# Minibinder design against the RsbRD N-terminal domain

The target is a bacterial RsbT co-antagonist protein RsbRD N-terminal domain-containing protein.

Target sequence: MVSQRLIDLVERSGEELTNRLVKDLLAREETRHLRELRHNRLYAQVYDVYNMLNSWLNSAMTKGKIVEHYVEMGREKYNEGIPLSEVIMTLMLIKRHLWLFAIEKKVFEPERNVENVLELNNRVVFFFDRIIWCVSVGYEGEQKEDTYRA

Starting binder: MSEEEKKKIRERERKLLNSLFKYLRKAAKESKNPNALKIVDIISVDFRENIRAVNFDDDDEEEEEEE

Modelled complex:
């Protein structure tokens, strides 16, 4: 099944996906503040998103756990001084690199049922939409607390 | 990143997308689902927009003036 092929690809290739994305992020002006993070921290954060996506697709992760995790990530990014636009761009790029890699590795081409490709796309899009919202909530919440206490 | 490197990346991405949609369209034509081609259209819009949304300089080589 196409979903299992994507899960397997992410599981065996998570380091390559992460390396490609980190290289891209460090080269882009749109995410230039990420250069101020330690490389191992940036790597770990990207790798974690691919890992959490895989757990979501494998039905090993609850919505509540995802919400709690990415709201906290939003708070962390605010406190690290990373602009919210760069955090969101990073999540968008994580999804973009995943799809391009999956196409490159022929994940979709054995699939005869295009409905299964649409279903997989919807599941991946749902994950990224959810975590983008969660990160924004955490970031905004931390920003309001900081301004209030200042 | 040089303009040459950006153009090469853009061309590679376009070729990957074209090969996928060519395959999916063929699979849809062989499908018993009467909506299969519409499903491929939905997939292609989503993939195209998601992949291209972060390519701010896609059109620099073709034009120069467009905002």
């Amino acid at each position: 099944m196409v979903s299992q092929r994507l899960i397997d690809l992410v599981e065996r290739s998570g380091e390559e996906l992460t390396n490609r994305l980190v290289k891209d992020l460090l080269a882009r002006e749109e995410t230039r503040h990420l250069r101020e993070l330690r490389h191992n921290r940036l790597y770990a954060q990207v790798y974690d998103v691919y890992n959490m996506l895989n757990s979501w697709l494998n039905s090993a992760m609850t919505k509540g756990k995802i919400v709690e995790h990415y709201v906290e990530m939003g708070r962390e990014k605010y406190n690290e001084g990373i602009p919210l636009s760069e955090v969101i761009m990073t999540l968008m790029l994580i999804k973009r690199h995943l799809w391009l890699f999956a196409i490159e590795k022929k994940v979709f081409e054995p699939e005869r049922n295009v409905e299964n490709v649409l279903e997989l796309n919807n599941r991946v899009v749902f994950f990224f939409d959810r975590i983008i919202w969660c990160v924004s909530v955490g970031y905004e919440g931390e920003q309001k607390e900081d301004t209030y206490r200042a | 990143m040089s303009e040459e490197e950006k153009k090469k990346i853009r061309e590679r991405e376009r070729k990957l997308l074209n090969s996928l949609f060519k395959y999916l369209r063929k699979a849809a034509k062989e499908s018993k689902n009467p909506n299969a081609l519409k499903i491929v259209d939905i997939i292609s819009v989503d993939f195209r927009e998601n992949i291209r949304a972060v390519n701010f300089d896609d059109d620099d080589e073709e034009e120069e003036e467009e905002e």

All structures and binding changes here are computed, not measured, and reflect how a model rates each variant's interface.

## Y23V

Binder Y23, in helix 1, lies against target E109 and E111 and hydrogen-bonds to their backbone. Owing to Y23V, the complex is predicted neither to strengthen nor to weaken, and the starting design remains the parent.

Valine keeps only the E109 contact, while binder E30 gains a salt bridge to target R112. The tyrosine's hydrogen bonds appear dispensable.

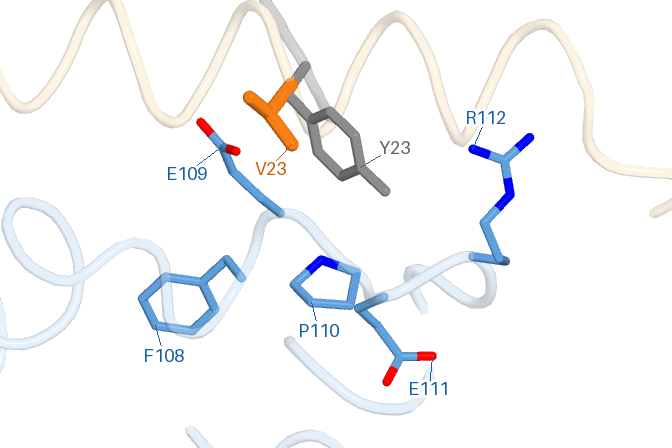
Y23V beside target F108 through R112, with the old side chain gray, the new one orange and target residues blue. The close-ups each come from a single predicted structure, whose polar contacts are dashed; the discussion ignores those that don't recur across predictions.

## I42F/D46Q

In binder helix 2, I42 grazes target L118 and D46 hydrogen-bonds to target N121. I42F/D46Q seems to leave predicted affinity intact, and the parent stays.

F42 rests on L118, Q46 hardly reaches N121, and the bridge from binder E30 to target R112 appears again. Better packing may offset the lost hydrogen bond, or neither may matter much.

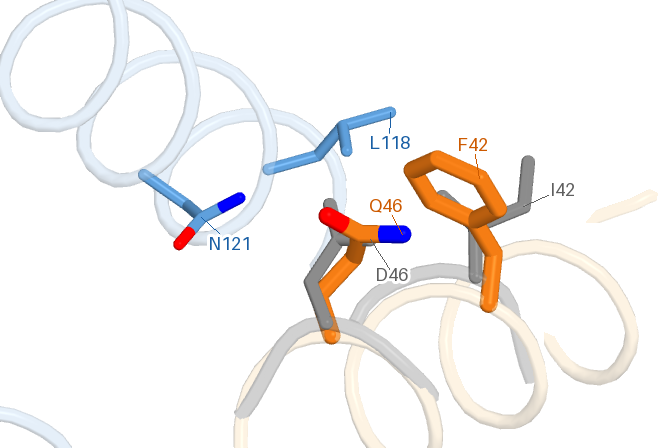
I42F/D46Q with target L118 and N121.

## I43R

Binder I43, in helix 2, sits against target V117 and L118. The I43R variant shows sharply reduced binding in the model and is dropped.

No reliable pose emerges. A long, charged side chain probably cannot be accommodated on this hydrophobic patch.

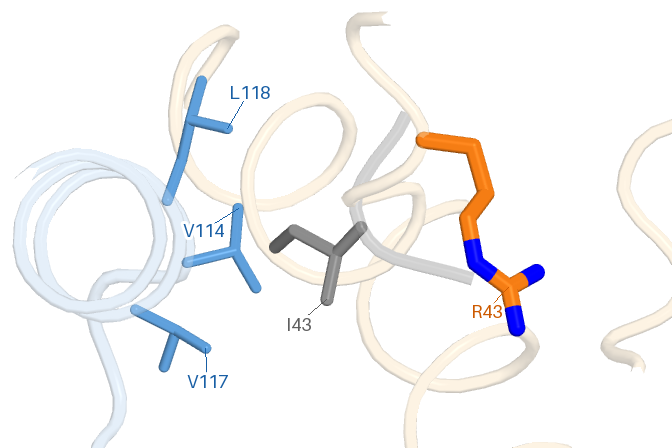
I43R with target V114, V117 and L118.

## L24N/N33Q

Binder L24, in helix 1, contacts target V114 and V117, while the binder's loop residue N33 hydrogen-bonds to target E115. The likely effect of L24N/N33Q is that binding gets much weaker, so the parent stays.

The model cannot place this binder with confidence. A polar amide facing two valines is a plausible cause, though the longer loop side chain may contribute.

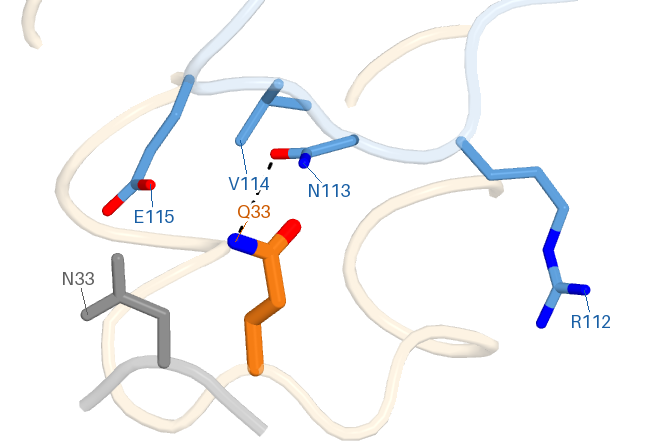
N33Q with target R112, N113, V114 and E115.

## I39P

Binder I39, in helix 2, covers target V114, E115 and L118. Owing to I39P, the modelled complex weakens, and the mutation is discarded.

The binder adopts a different pose, in which P39 only brushes target N121. Proline offers less hydrophobic reach and lacks a backbone NH, so both packing and the helix may suffer.

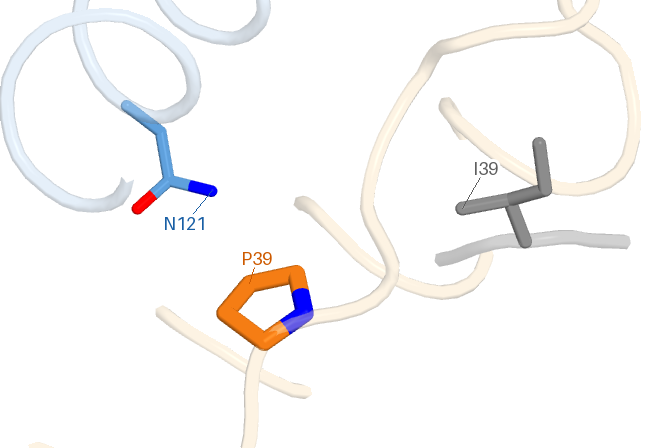
I39P with target N121.

## I42R/F47M

Binder I42 lies at the edge of target L118, and F47, also in helix 2, contacts target W99, I103, F108 and N121. I42R/F47M seems to enhance predicted affinity, and this variant becomes the parent.

R42 leans on L118, presumably through its aliphatic stem, and M47 retains only W99. Flexible methionine may fit more easily than a rigid ring, but neither mutation is tested alone. Binder E30 also bridges to target R112, as it does in earlier variants that bring no gain.

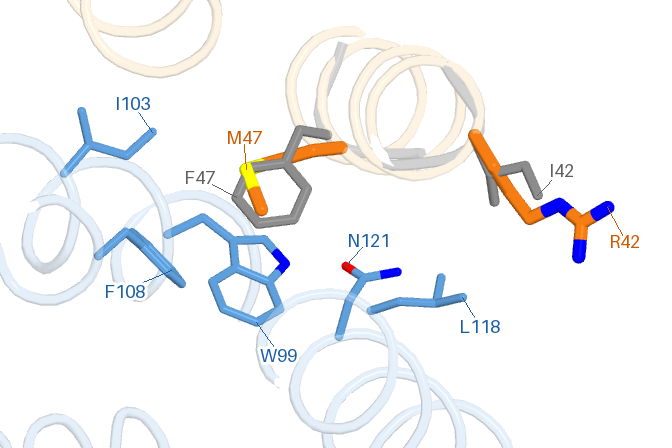
I42R/F47M with target W99, I103, F108, L118 and N121.

## R12E/Y23K

Binder R12, in helix 1, forms a salt bridge with target E104 but sits near the like-charged target R20. Binder Y23 lies along target E109 and E111. The R12E/Y23K variant shows essentially unchanged binding in the model and is not kept.

E12 has no stable partner, and K23 pairs with E109 while approaching target K106. Each position gives up or gains an attraction together with a repulsion, so the effects may cancel.

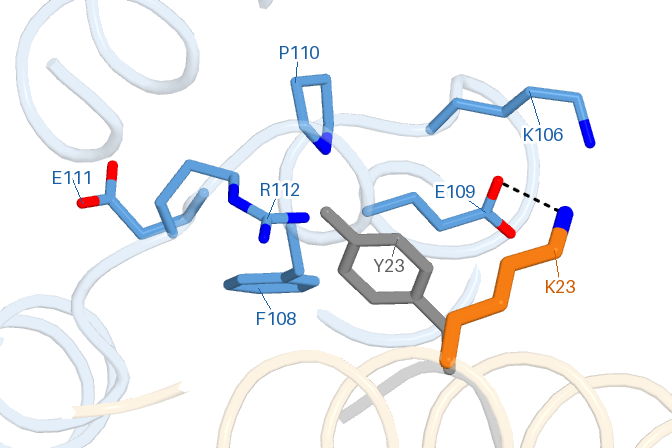
Y23K with target K106 and F108 through R112.

## N55Y

Binder N55, in the loop after helix 2, hydrogen-bonds to target R96. The likely effect of N55Y is that binding gets stronger, and it joins the parent.

Y55 also hydrogen-bonds to R96, and binder R12 no longer crowds target R20. Aromatic rings often pair well with arginine, but the contacts do not clearly explain the gain.

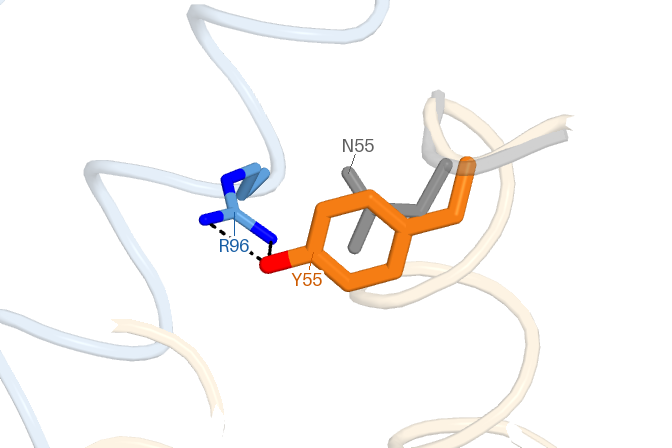
N55Y with target R96.

## S19K/L20K

In binder helix 1, S19 skims target E109 and L20 nestles against target I103 and F108. Owing to S19K/L20K, the complex is predicted to weaken drastically, and the parent stays.

There is no dependable pose. Putting a charge on the I103/F108 surface is the likelier culprit, although K19 cannot be cleared.

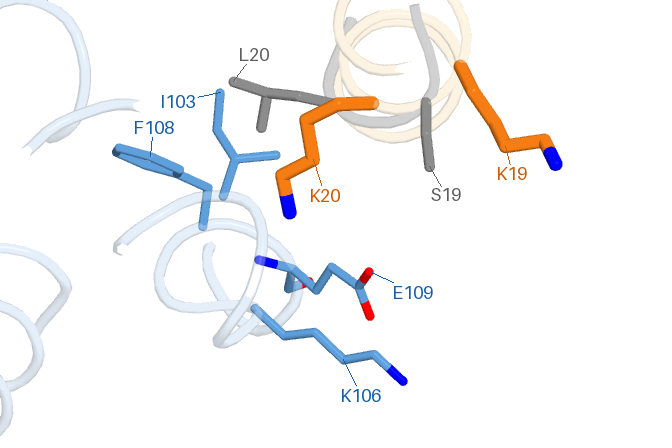
S19K/L20K with target I103, K106, F108 and E109.

## I39V/F56Y

Binder I39 spans target V114, E115 and L118, and the binder's loop residue F56 touches target M89. I39V/F56Y seems to diminish predicted affinity and is not carried forward.

V39 keeps all the same partners, whereas Y56 loses steady contact. The added hydroxyl may draw the ring away from M89, or the smaller valine may fill its site less well.

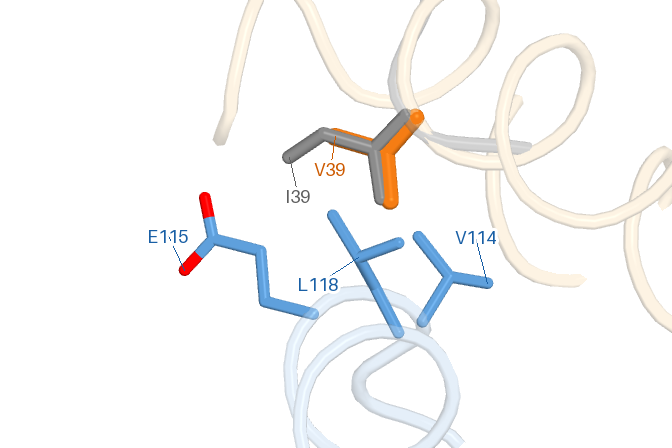
I39V with target V114, E115 and L118.

## E13Q/R42E

Binder E13, in helix 1, forms a salt bridge with target R96 and lies against target L100. Binder R42 lightly touches target L118 in this parent. The E13Q/R42E variant shows reduced binding in the model and is set aside.

Q13 keeps L100 and E42 rests on L118, but R96 loses both the salt bridge and its hydrogen bond to binder Y55. That loss could account for the result, as could the charge reversal at binder position 42.

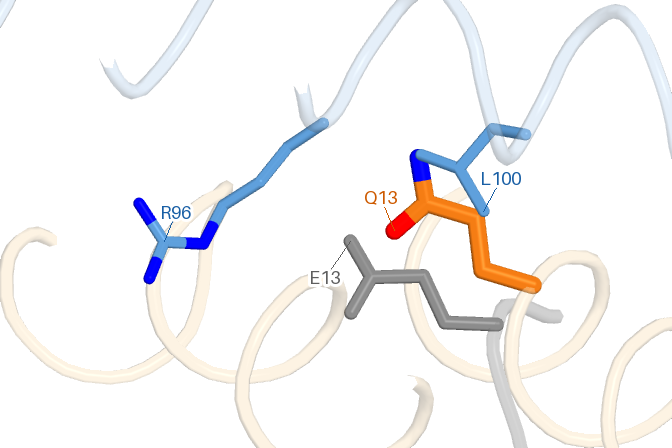
E13Q with target R96 and L100.

## E13Y/L17F

Binder E13 pairs with target R96, and L17, one helical turn along, just reaches target I103. The likely effect of E13Y/L17F is that binding gets far weaker, so the parent stays.

Y13 still touches target L100 and hydrogen-bonds to target E104 instead of bridging to R96. F17 adds no real packing, while binder L16 and L24 lose target I103 and V117, respectively. The bulky rings may unseat helix 1, compounding the lost charge pair.

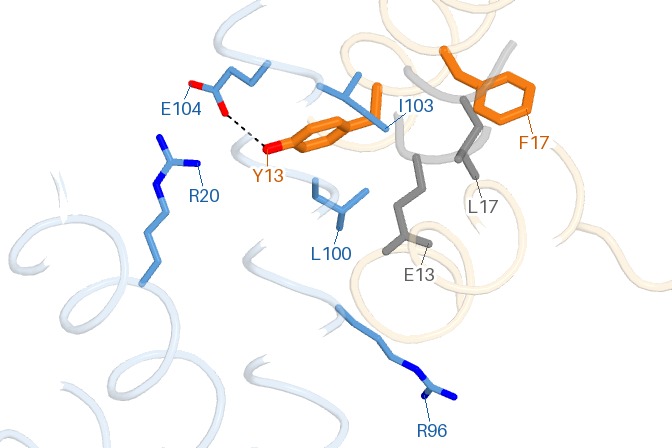
E13Y/L17F with target R20, R96, L100, I103 and E104.

## E13K/I39M

Binder E13 contacts target R96 and L100, and binder I39 contacts target V114, E115 and L118. Owing to E13K/I39M, the modelled complex weakens greatly, and neither mutation is kept.

M39 preserves the isoleucine's partners, but K13 puts a positive charge beside R96, and binder N50 loses its hydrogen bond to target K95. Repulsion is a likely cause. Every variant that removes E13 fares worse, though each carries a second mutation.

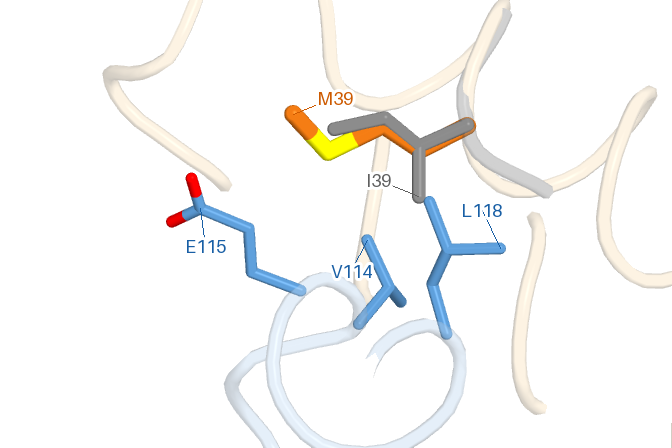
I39M with target V114, E115 and L118.

## E30D

Binder E30, in helix 1, forms a salt bridge with target R112. E30D seems to leave predicted affinity intact, and the parent is retained.

D30 makes the same bridge, suggesting that the flexible arginine can reach an acid of either length.

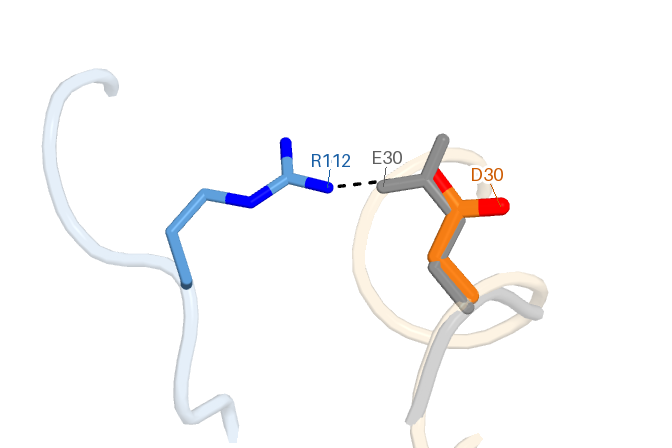
E30D with target R112.

## I9L

Binder I9, in helix 1, makes marginal contact with target R96. The I9L variant shows about the same binding in the model and is not adopted.

L9 is equally peripheral, so the different branching probably has little to act on.

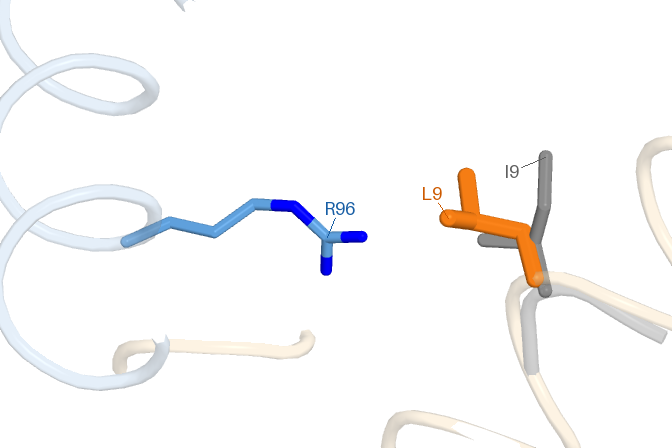
I9L with target R96.

## A53T

Binder A53, in helix 2, grazes target M92. The likely effect of A53T is that binding gets weaker, and the parent stays.

T53 makes no better contact, and binder I51 comes off target W99. Threonine is β-branched and less suited to helices than alanine, so it may distort the end of helix 2.

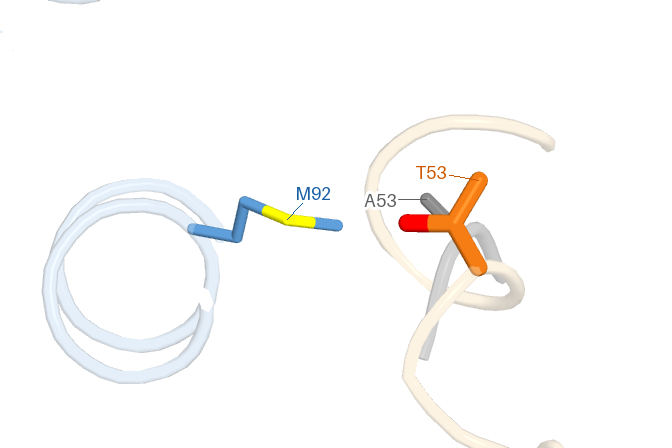
A53T with target M92.

## D46S/N50S

In this parent's helix 2, D46 only just reaches target N121, while N50 lies against target K95 and hydrogen-bonds to it. Owing to D46S/N50S, the complex is predicted to strengthen, and the variant becomes the parent.

S46 hydrogen-bonds to N121, S50 touches K95 without a hydrogen bond, and binder M47 now reaches target I103. Smaller side chains may let the helix settle closer, though the serines' contributions cannot be separated.

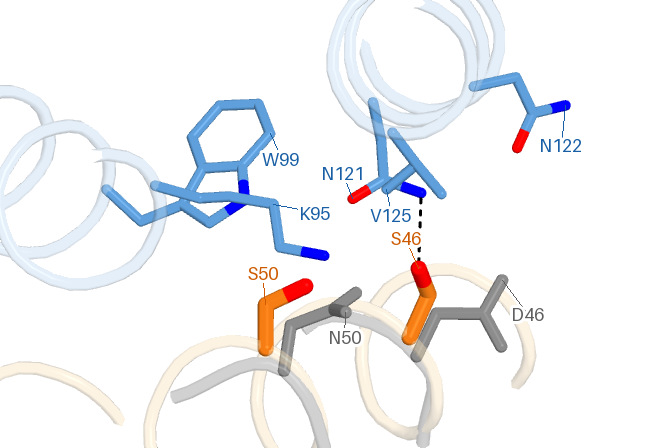
D46S/N50S with target K95, W99, N121, N122 and V125.

## K26R

Binder K26, in helix 1, has no persistent target contact. K26R seems to leave predicted affinity intact, so the parent stays.

R26 finds no partner either, as expected for a charge-preserving swap outside the interface.

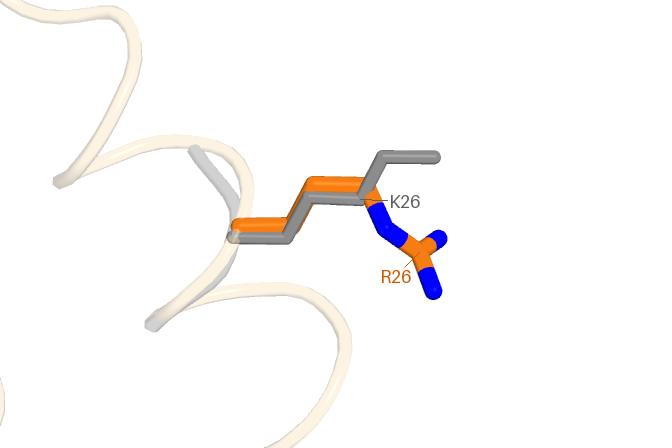
K26R, with no target residue close enough to be drawn.

## Final design

The best design carries I42R/D46S/F47M/N50S/N55Y. It is predicted to bind far better than the starting binder, with a confidently modelled interface.

Final binder: MSEEEKKKIRERERKLLNSLFKYLRKAAKESKNPNALKIVDRISVSMRESIRAVYFDDDDEEEEEEE

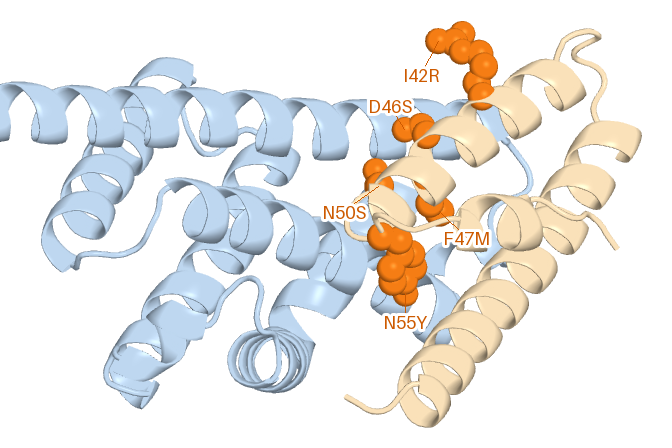
The final complex, with the target pale blue, the binder pale orange and side chains that differ from the start as orange spheres.

## What the predictions favor

The predictions favor hydrophobic side chains along the target's nonpolar surface. Binder L16 and L20 cover target I103, with L20 also on F108, while binder L24, I39, V40 and I43 cover target V114, V117 and L118. Binder M47 and I51 meet target W99, and binder V54 and F56 reach target M89.

Around this core, the favored binder has an acid at position 13 and tyrosine at 55, both facing target R96. In helix 2, it has arginine at 42 together with methionine at 47, and small polar serines at 46 and 50, facing target N121 and K95. Binder positions 9, 12, 23, 26 and 30 tolerate the substitutions tried.

The predictions argue most directly against arginine at binder position 43, proline at 39 and threonine at 53. Paired mutations also warn against charged or polar residues at 20 and 24, and against giving up the negative charge at 13.